The antibody Fv described here covered a mixed surface of helix, strand and loop on a YceI family protein from Cytophagales. That surface offered hydrophobic side chains around a helical tyrosine, a polar stretch of strand and a positively charged arginine.

Target sequence: MTIIFNYLFTQTRDGFITRVPVRIQAGGLLEKGINLDTFNLNGVDLHQWMGKSLDVDIEGGIYSISGLADQ

Starting design: VH: EVQLVQSGAEVKKPGESLKISCKGSGYNFLKVGIGWVRQMPGKGLEWMGDILPGPNIITYSEKFKVQVTISADKSISTAYLQWSSLKASDTAMYYCARNNDPSEKNDGLGLEYWGQGTLVTVSS VL: DIVMTQTPLSLSVTPGQPASISCRSSQSLLDGNGINVLHWYLQKPGQSPQLLIYKGSNRASGVPDRFSGSGSGTDFTLKISRVEAEDVGVYYCSQTYQDPHTFGQGTKVEIK

Co-folded model of the target and the binder:
Amino acid sequence: MTIIFNYLFTQTRDGFITRVPVRIQAGGLLEKGINLDTFNLNGVDLHQWMGKSLDVDIEGGIYSISGLADQ
Amino acid sequence: EVQLVQSGAEVKKPGESLKISCKGSGYNFLKVGIGWVRQMPGKGLEWMGDILPGPNIITYSEKFKVQVTISADKSISTAYLQWSSLKASDTAMYYCARNNDPSEKNDGLGLEYWGQGTLVTVSS
Amino acid sequence: DIVMTQTPLSLSVTPGQPASISCRSSQSLLDGNGINVLHWYLQKPGQSPQLLIYKGSNRASGVPDRFSGSGSGTDFTLKISRVEAEDVGVYYCSQTYQDPHTFGQGTKVEIK
């Protein structure tokens, strides 16, 4: 399904905090409320995803993000 | 046209429960988020939280997190704001409002369409 | 929490004259894509708020072009080039950059 970045993450001065439990591509589980100040996760720069629609699969309350959604 | 129609005004006593509603129409209810905003008498606007109904993503302002419950019923395109035990300090106008449509793409969660408001009065 | 500070808190304007409202945020609202994540609303007397400007400078549907938004980072301005009687009410700036989303305290605009 398609979910805008801003429903899954909120910003901090230097990074992001997860609003829900996520997996970024093939990465490990990031619980709700995890601070991502200094991460590039699996080569992903989350700043590139800001305001964009993401391709997401939801199982067991976990939001697995595979990347940017098709336009 | 996009419309958000809220349930009618409520007069309650402290300790009573309440569930107010916001029915969305004219857009895909599952794909666009709805925020709840409080306006105390004579005061400004306060964001309480929001819901994206499709995946059921709910976020609260920490100020309201233990005081209210946000939910939705997808089958009737309706969002809810609920108190288990009202206080006199809950007396306010409550608005629901729809976020900007993601198909027009932007990274903001601005509130594009607003309901008419539900006045909640809590007094002895 | 990001504090949004509006000035002035009250404005009395002669019809046909310009008006300008300032909004300052306690931290930058400029995101990594160069977008200012702030919005302006008008609440007319006895009505629900309505969106005027989103993402710093974009007019919402149906909003007259006499309304414009400008600024970047922490300092933002809403301008009304020629105030009309229907423009009376309380104007709010708001940020959705960071949770919790916050509003300015409001600017009441009246016709004198």

VH lay over the target's Ile3, Ile4, Tyr7 and Tyr63, VL met Thr10, Gln11 and Met50, and both chains reached Arg19. Binder residues are labelled VH or VL and numbered sequentially along each chain; unlabelled residues belong to the target. All structures and effects on binding came from computational prediction, not from laboratory tests.

## Design 1

VH asparagine 99 went to tryptophan, VL glutamine 27 to glutamate and VL aspartate 99 to tyrosine. The asparagine had hydrogen-bonded to Tyr7, the glutamine had grazed Arg13, and the aspartate had held Thr10 and formed a salt bridge with Arg19.

Swapping these in left a far weaker predicted binder, so the start remained the working design, the best so far and the base for further substitutions. No reliable pose emerged. Lost polar contacts and added bulk were both plausible causes.

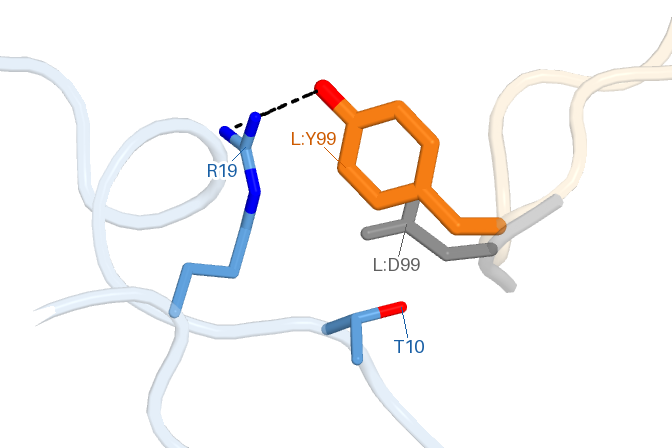
VL aspartate 99 to tyrosine beside Thr10 and Arg19, with the old side chain gray, the new one orange and target residues blue. Only one of the repeated predictions is pictured each time, with dashes for its possible hydrogen bonds; the text goes by what most predictions agree on, which may be fewer bonds.

## Design 2

The substitutions were VH proline 102 to phenylalanine, VH aspartate 107 to serine and VL histidine 101 to tyrosine. The proline had rested on Ile4, the aspartate had touched Gly51 and made a backbone hydrogen bond to Asn6, and the histidine had brushed Arg19.

In a word, the prediction was worse, and by a wide margin. The Fv could not be placed with confidence, so no contacts explained the loss.

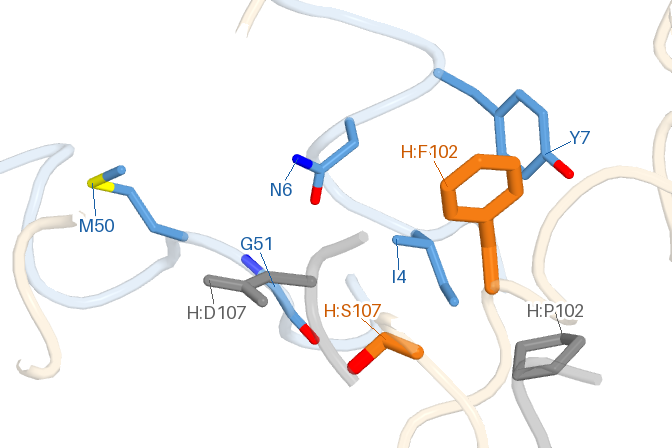
VH proline 102 to phenylalanine and VH aspartate 107 to serine, overlaid on the earlier pose near Ile4, Asn6 and Gly51.

## Design 3

VH aspartate 107, the neighbour of Asn6 and Gly51, was changed alone to phenylalanine.

The model suggested that this enhanced recognition of the target, and it became the working design. The ring lay against Ile4, Tyr7 and Gly51, and its backbone hydrogen-bonded to that of Gly51. This largely nonpolar patch probably suited an aromatic ring better than a carboxylate, which is costly to strip of water.

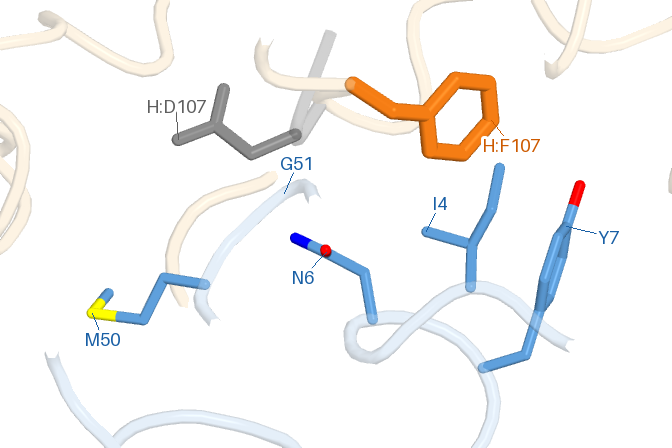
VH aspartate 107 to phenylalanine among Ile4, Asn6, Tyr7 and Gly51.

## Design 4

VH leucine 109 went to isoleucine, VL asparagine 33 to lysine and VL tyrosine 97 to leucine. The old leucine had pressed against Asn6 and Tyr7, the asparagine had hydrogen-bonded to the Met50 backbone, and the tyrosine had covered Gln11.

These swaps left a much weaker predicted binder, with no dependable pose. Disturbing separate contact points at once may have been too much, but no one substitution could be blamed.

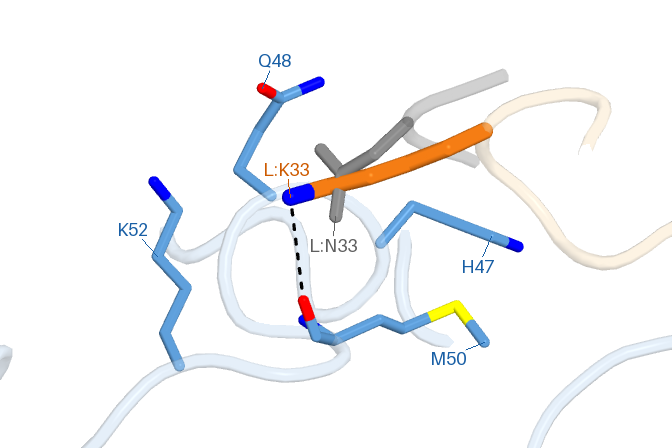
VL asparagine 33 to lysine near His47, Gln48, Met50 and Lys52.

## Design 5

This design changed VH phenylalanine 107 to tyrosine and VL aspartate 99 to proline. The phenylalanine had contacted Ile4, Tyr7 and Gly51, and the aspartate Thr10 and Arg19.

The computed verdict, in short, was far worse, and the pose was uncertain. Proline has neither a charge for the salt bridge nor a backbone amide hydrogen, while tyrosine might have buried a hydroxyl. Either could have contributed.

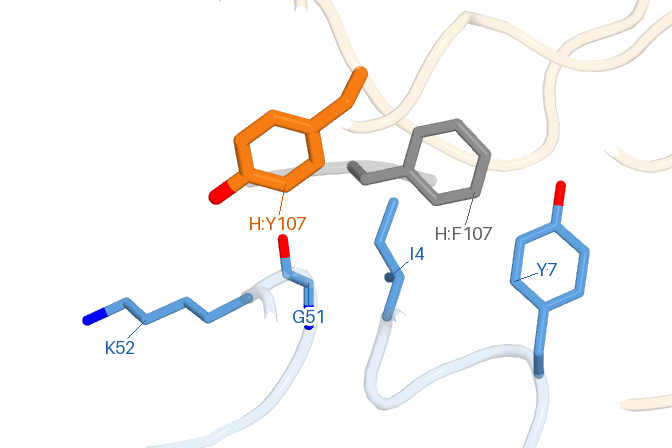
VH phenylalanine 107 to tyrosine, overlaid on the earlier pose near Ile4, Tyr7 and Gly51.

## Design 6

VH asparagine 99 went to phenylalanine, VL asparagine 33 to tyrosine and VL histidine 101 to glutamate. The asparagines had hydrogen-bonded to Tyr7 and the Met50 backbone respectively; the histidine had scarcely reached Arg19.

The model suggested that the set greatly hindered recognition, and it offered no trustworthy complex. Large rings may have fitted poorly where compact amides had made hydrogen bonds.

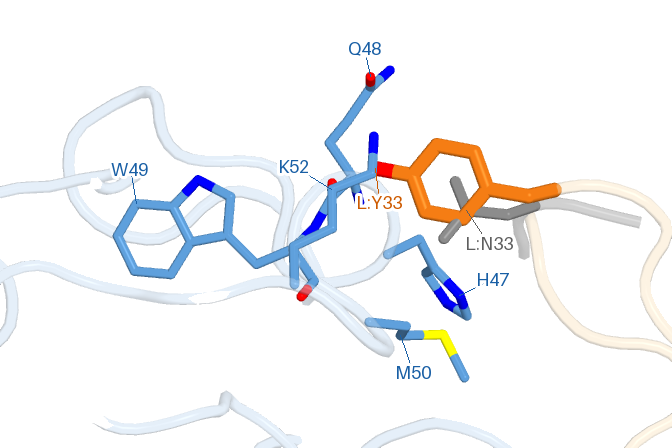
VL asparagine 33 to tyrosine, overlaid on the earlier pose near His47, Trp49 and Met50.

## Design 7

The substitutions were VH glycine 33 to isoleucine, VH leucine 52 to isoleucine and VH leucine 109 to valine. All bordered Tyr7, the glycine through a backbone hydrogen bond and the leucines through packing.

Introducing them left a far weaker predicted binder without a settled pose. Each new side chain branches next to the backbone, and together they may have distorted the space around Tyr7.

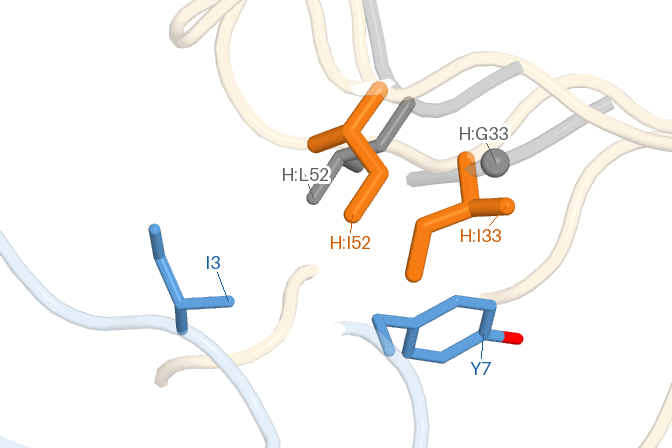
VH leucine 52 and VH glycine 33, each to isoleucine, beside Ile3 and Tyr7.

## Design 8

VH leucine 52 went to phenylalanine, VH isoleucine 57 to tryptophan and VH asparagine 99 to valine. The leucine and asparagine had engaged Tyr7, while the isoleucine had nestled against Ile3, Val20 and Tyr63.

Put briefly, the prediction was much worse. No convincing pose was found. The rings may have overfilled the hydrophobic patch, and valine's side chain could not hydrogen-bond to Tyr7.

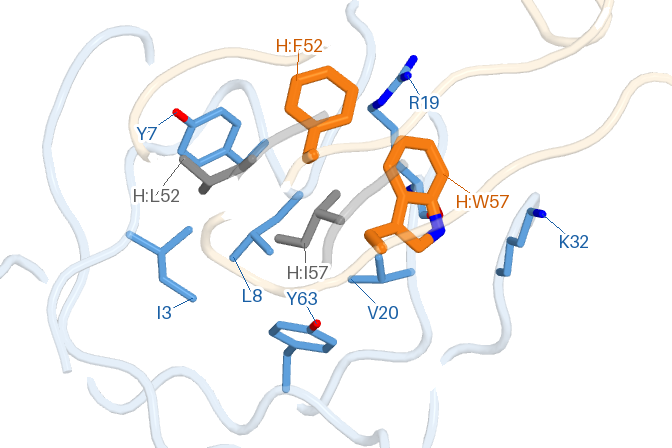
VH isoleucine 57 to tryptophan and VH leucine 52 to phenylalanine near Ile3, Tyr7, Val20 and Tyr63.

## Design 9

This design changed VH valine 32 to isoleucine, VL glycine 32 to arginine and VL glutamine 98 to histidine. The valine had grazed Tyr7, the glycine had skimmed His47 and Met50, and the glutamine had hydrogen-bonded to the Gln11 backbone.

The model indicated enhanced recognition, and this became the working design. The arginine leaned on His47 and hydrogen-bonded to it, while the other positions kept their contacts. Its added reach was a likely source of the gain, although it was not tested alone.

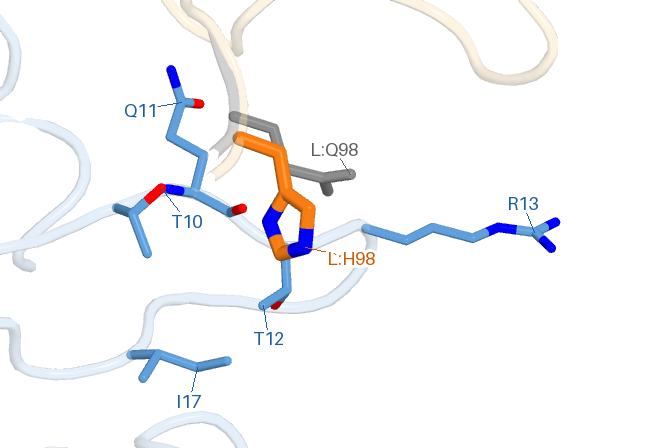
VL glutamine 98 to histidine beside Thr10, Gln11 and Thr12.

## Design 10

VH threonine 59, which had rested against Arg19, was changed to aspartate.

This swap left a far weaker predicted binder, with no reliable placement. An acid beside an arginine might look attractive, but Arg19 already paired with VH Asp50 and VL Asp99. Another carboxylate may have repelled these neighbours while giving up threonine's packing.

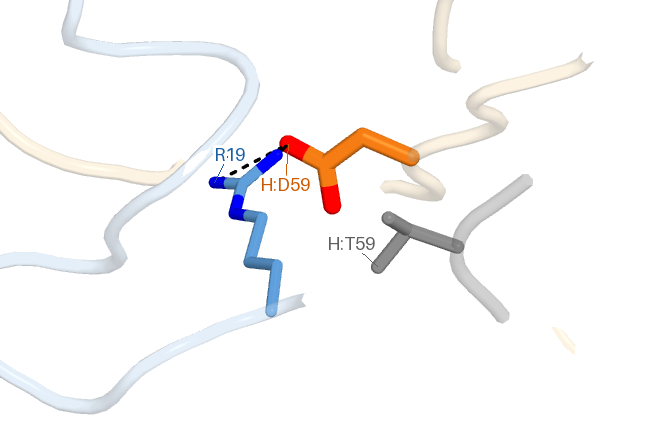
VH threonine 59 to aspartate beside Arg19.

## Design 11

VH glycine 108 went to valine, and VL histidine 98 back to glutamine. The glycine had lightly touched Asn6, and the histidine had hydrogen-bonded to the Gln11 backbone.

In a word, the prediction was better, and both substitutions entered the working design. The glutamine kept the hydrogen bond and also packed against Gln11. The valine still only brushed Asn6, but VH Asn99 gained packing on Tyr7. Valine may have stiffened its loop, though the two effects could not be separated.

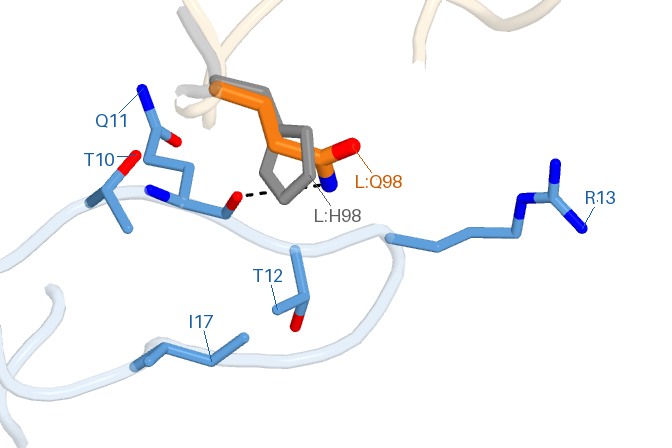
VL histidine 98 to glutamine beside Thr10, Gln11 and Thr12.

## Design 12

The substitutions were VH threonine 59 to tyrosine and VL histidine 101 to tyrosine. Both old residues had touched Arg19, the histidine only faintly.

The model suggested that the pair hindered recognition. VH Tyr59 lay against Arg19 and Lys32, and VL Tyr101 stayed marginal. Elsewhere, VH Ile57 lost Val20 and VL Asn33 lost its bond to Met50, so the added bulk may have shifted the Fv.

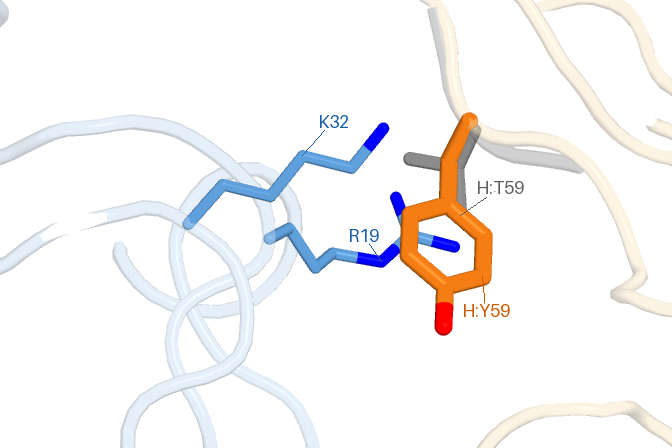
VH threonine 59 to tyrosine beside the target's Arg19 and Lys32.

## Design 13

VL glutamine 98, which had packed against Gln11 and hydrogen-bonded to its backbone, was changed to methionine.

Swapping it in left a predicted binder about as good as before, and the working design kept glutamine. Methionine retained the packing without the hydrogen bond, while VL Asp99 gained a hydrogen bond to Thr10. The lost bond was apparently either dispensable or compensated.

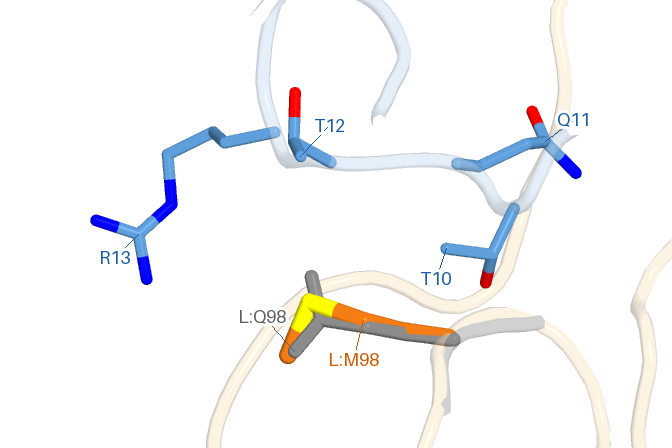
VL glutamine 98 to methionine beside Thr10, Gln11 and Thr12.

## Design 14

VH leucine 109 went to glycine and VL arginine 32 to lysine. The leucine had covered Asn6 and Tyr7, and the arginine had leaned on His47.

The one-word summary of this prediction was worse. Lysine still met His47, but glycine made no lasting target contact. VH Asn99 also lost its packing on Tyr7, although VH Phe107 regained a backbone bond with Gly51. The missing leucine side chain seemed the likelier cause.

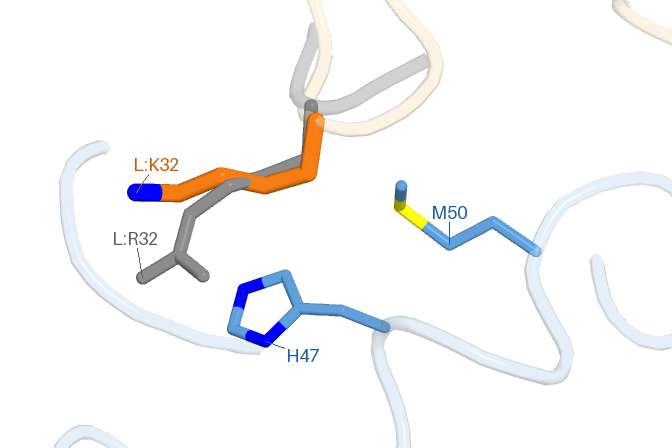
VL arginine 32 to lysine near His47 and Met50.

## Design 15

VL aspartate 99, the partner of Thr10 and Arg19, was changed alone to lysine.

The model suggested that this severely hindered recognition, and no credible pose remained. Reversing the charge probably replaced attraction to Arg19 with repulsion. The earlier designs with tyrosine or proline here were also consistent with a need for the acid.

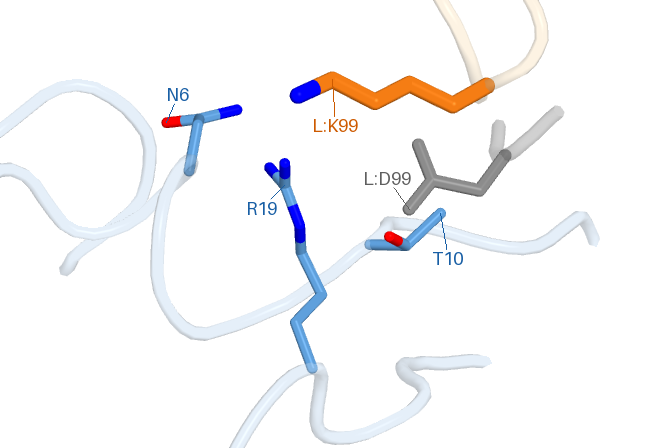
VL aspartate 99 to lysine near Asn6, Thr10 and Arg19.

## Design 16

This design changed VH leucine 109 to threonine, VL glutamine 98 to tyrosine and VL aspartate 99 to glutamine. The leucine had contacted Asn6 and Tyr7, the old glutamine Gln11, and the aspartate Thr10 and Arg19.

Together these left a much weaker predicted binder of uncertain orientation. Glutamine can hydrogen-bond but cannot form a salt bridge, which may have compounded poorer packing at VH position 109.

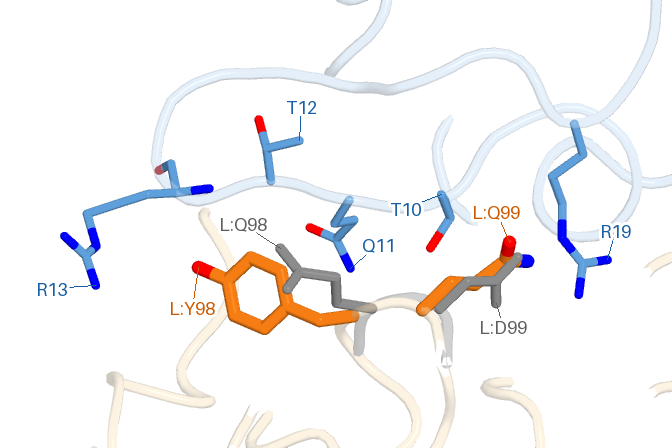
VL glutamine 98 to tyrosine and VL aspartate 99 to glutamine, overlaid on the earlier pose near Thr10, Gln11 and Arg19.

## Design 17

VH leucine 109 went to glycine, VL aspartate 31 to tyrosine and VL arginine 32 to lysine. The leucine had touched Asn6 and Tyr7, the aspartate Met50, and the arginine His47.

In short, the prediction was far worse. The tyrosine hydrogen-bonded to Asn6 and packed against Gln11 and Met50. The contact changes of design 14 recurred, and VL Asn33 and VL Tyr97 also lost their bonds to the backbones of Met50 and Thr12. Only the tyrosine distinguished the two designs, so it appeared to deepen the loss, perhaps by displacing its neighbours.

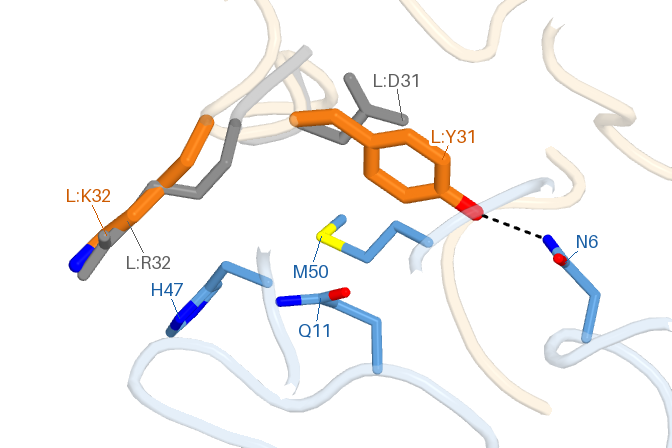
VL aspartate 31 to tyrosine and VL arginine 32 to lysine near Asn6, Gln11, His47 and Met50.

## Design 18

The substitutions were VH proline 55 to leucine, VH isoleucine 57 to glutamate and VL arginine 32 to glycine. The proline had contacted Met1, Ile3 and Tyr63; the isoleucine Ile3, Tyr7, Val20 and Tyr63; and the arginine His47.

The model pointed to greatly hindered recognition and gave no firm pose. Placing a charge against hydrophobic residues was a plausible cause, though the other substitutions could have contributed.

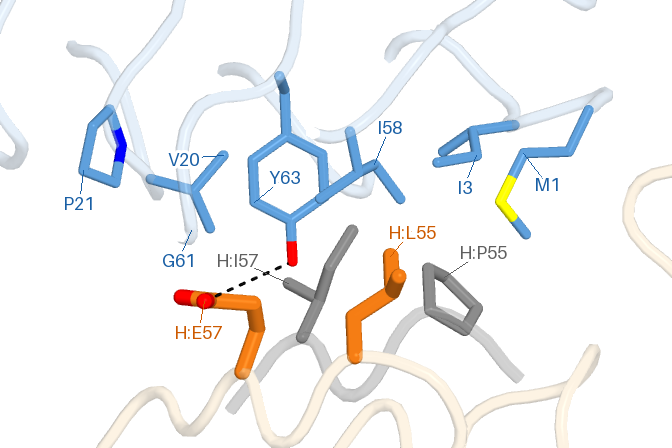
VH isoleucine 57 to glutamate and VH proline 55 to leucine near Met1, Ile3, Val20 and Tyr63.

## The resulting design and its interface

Design 11 was the best overall, with a confidently modelled interface and far better predicted binding than the start. It carried VH valine 32 to isoleucine, VH aspartate 107 to phenylalanine, VH glycine 108 to valine and VL glycine 32 to arginine.

Final design: VH: EVQLVQSGAEVKKPGESLKISCKGSGYNFLKIGIGWVRQMPGKGLEWMGDILPGPNIITYSEKFKVQVTISADKSISTAYLQWSSLKASDTAMYYCARNNDPSEKNFVLGLEYWGQGTLVTVSS VL: DIVMTQTPLSLSVTPGQPASISCRSSQSLLDRNGINVLHWYLQKPGQSPQLLIYKGSNRASGVPDRFSGSGSGTDFTLKISRVEAEDVGVYYCSQTYQDPHTFGQGTKVEIK

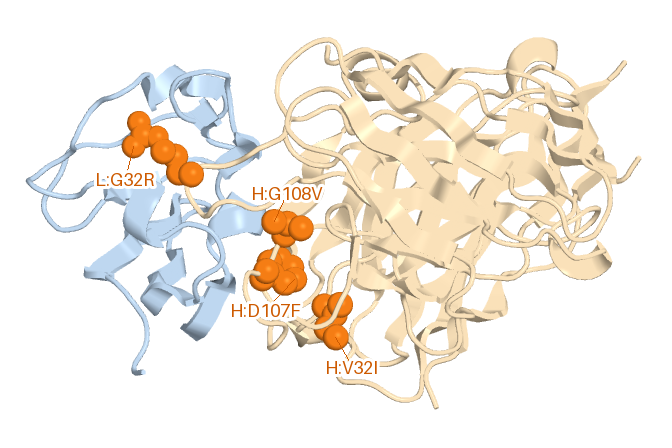
The final complex, with the target pale blue, the binder pale orange and side chains that differ from the start as orange spheres.

The predictions favored a close, mostly nonpolar fit around Tyr7 and its neighbours. Phenylalanine at VH 107 was the one gain shown in isolation. Around it, the better designs kept VH Leu52, VH Pro55, VH Ile57 and VH Leu109 for packing, with compact VH Gly33 and VH Asn99 hydrogen-bonding to Tyr7. Most of these positions were varied only in combination, so their individual needs remained uncertain.

At Arg19, the predictions favored the existing acids, VH Asp50 and VL Asp99, beside a small, neutral VH Thr59. They also favored VL Arg32 reaching His47, VL Asn33 bonding to the Met50 backbone and VL Tyr97 lying on Gln11, with either glutamine or methionine at VL 98. They argued against reversing the charge at VL 99, adding an acid at VH 59, and combinations that shrank VH Leu109 or put large rings at VH 59, VH 99, VL 31 or VL 33.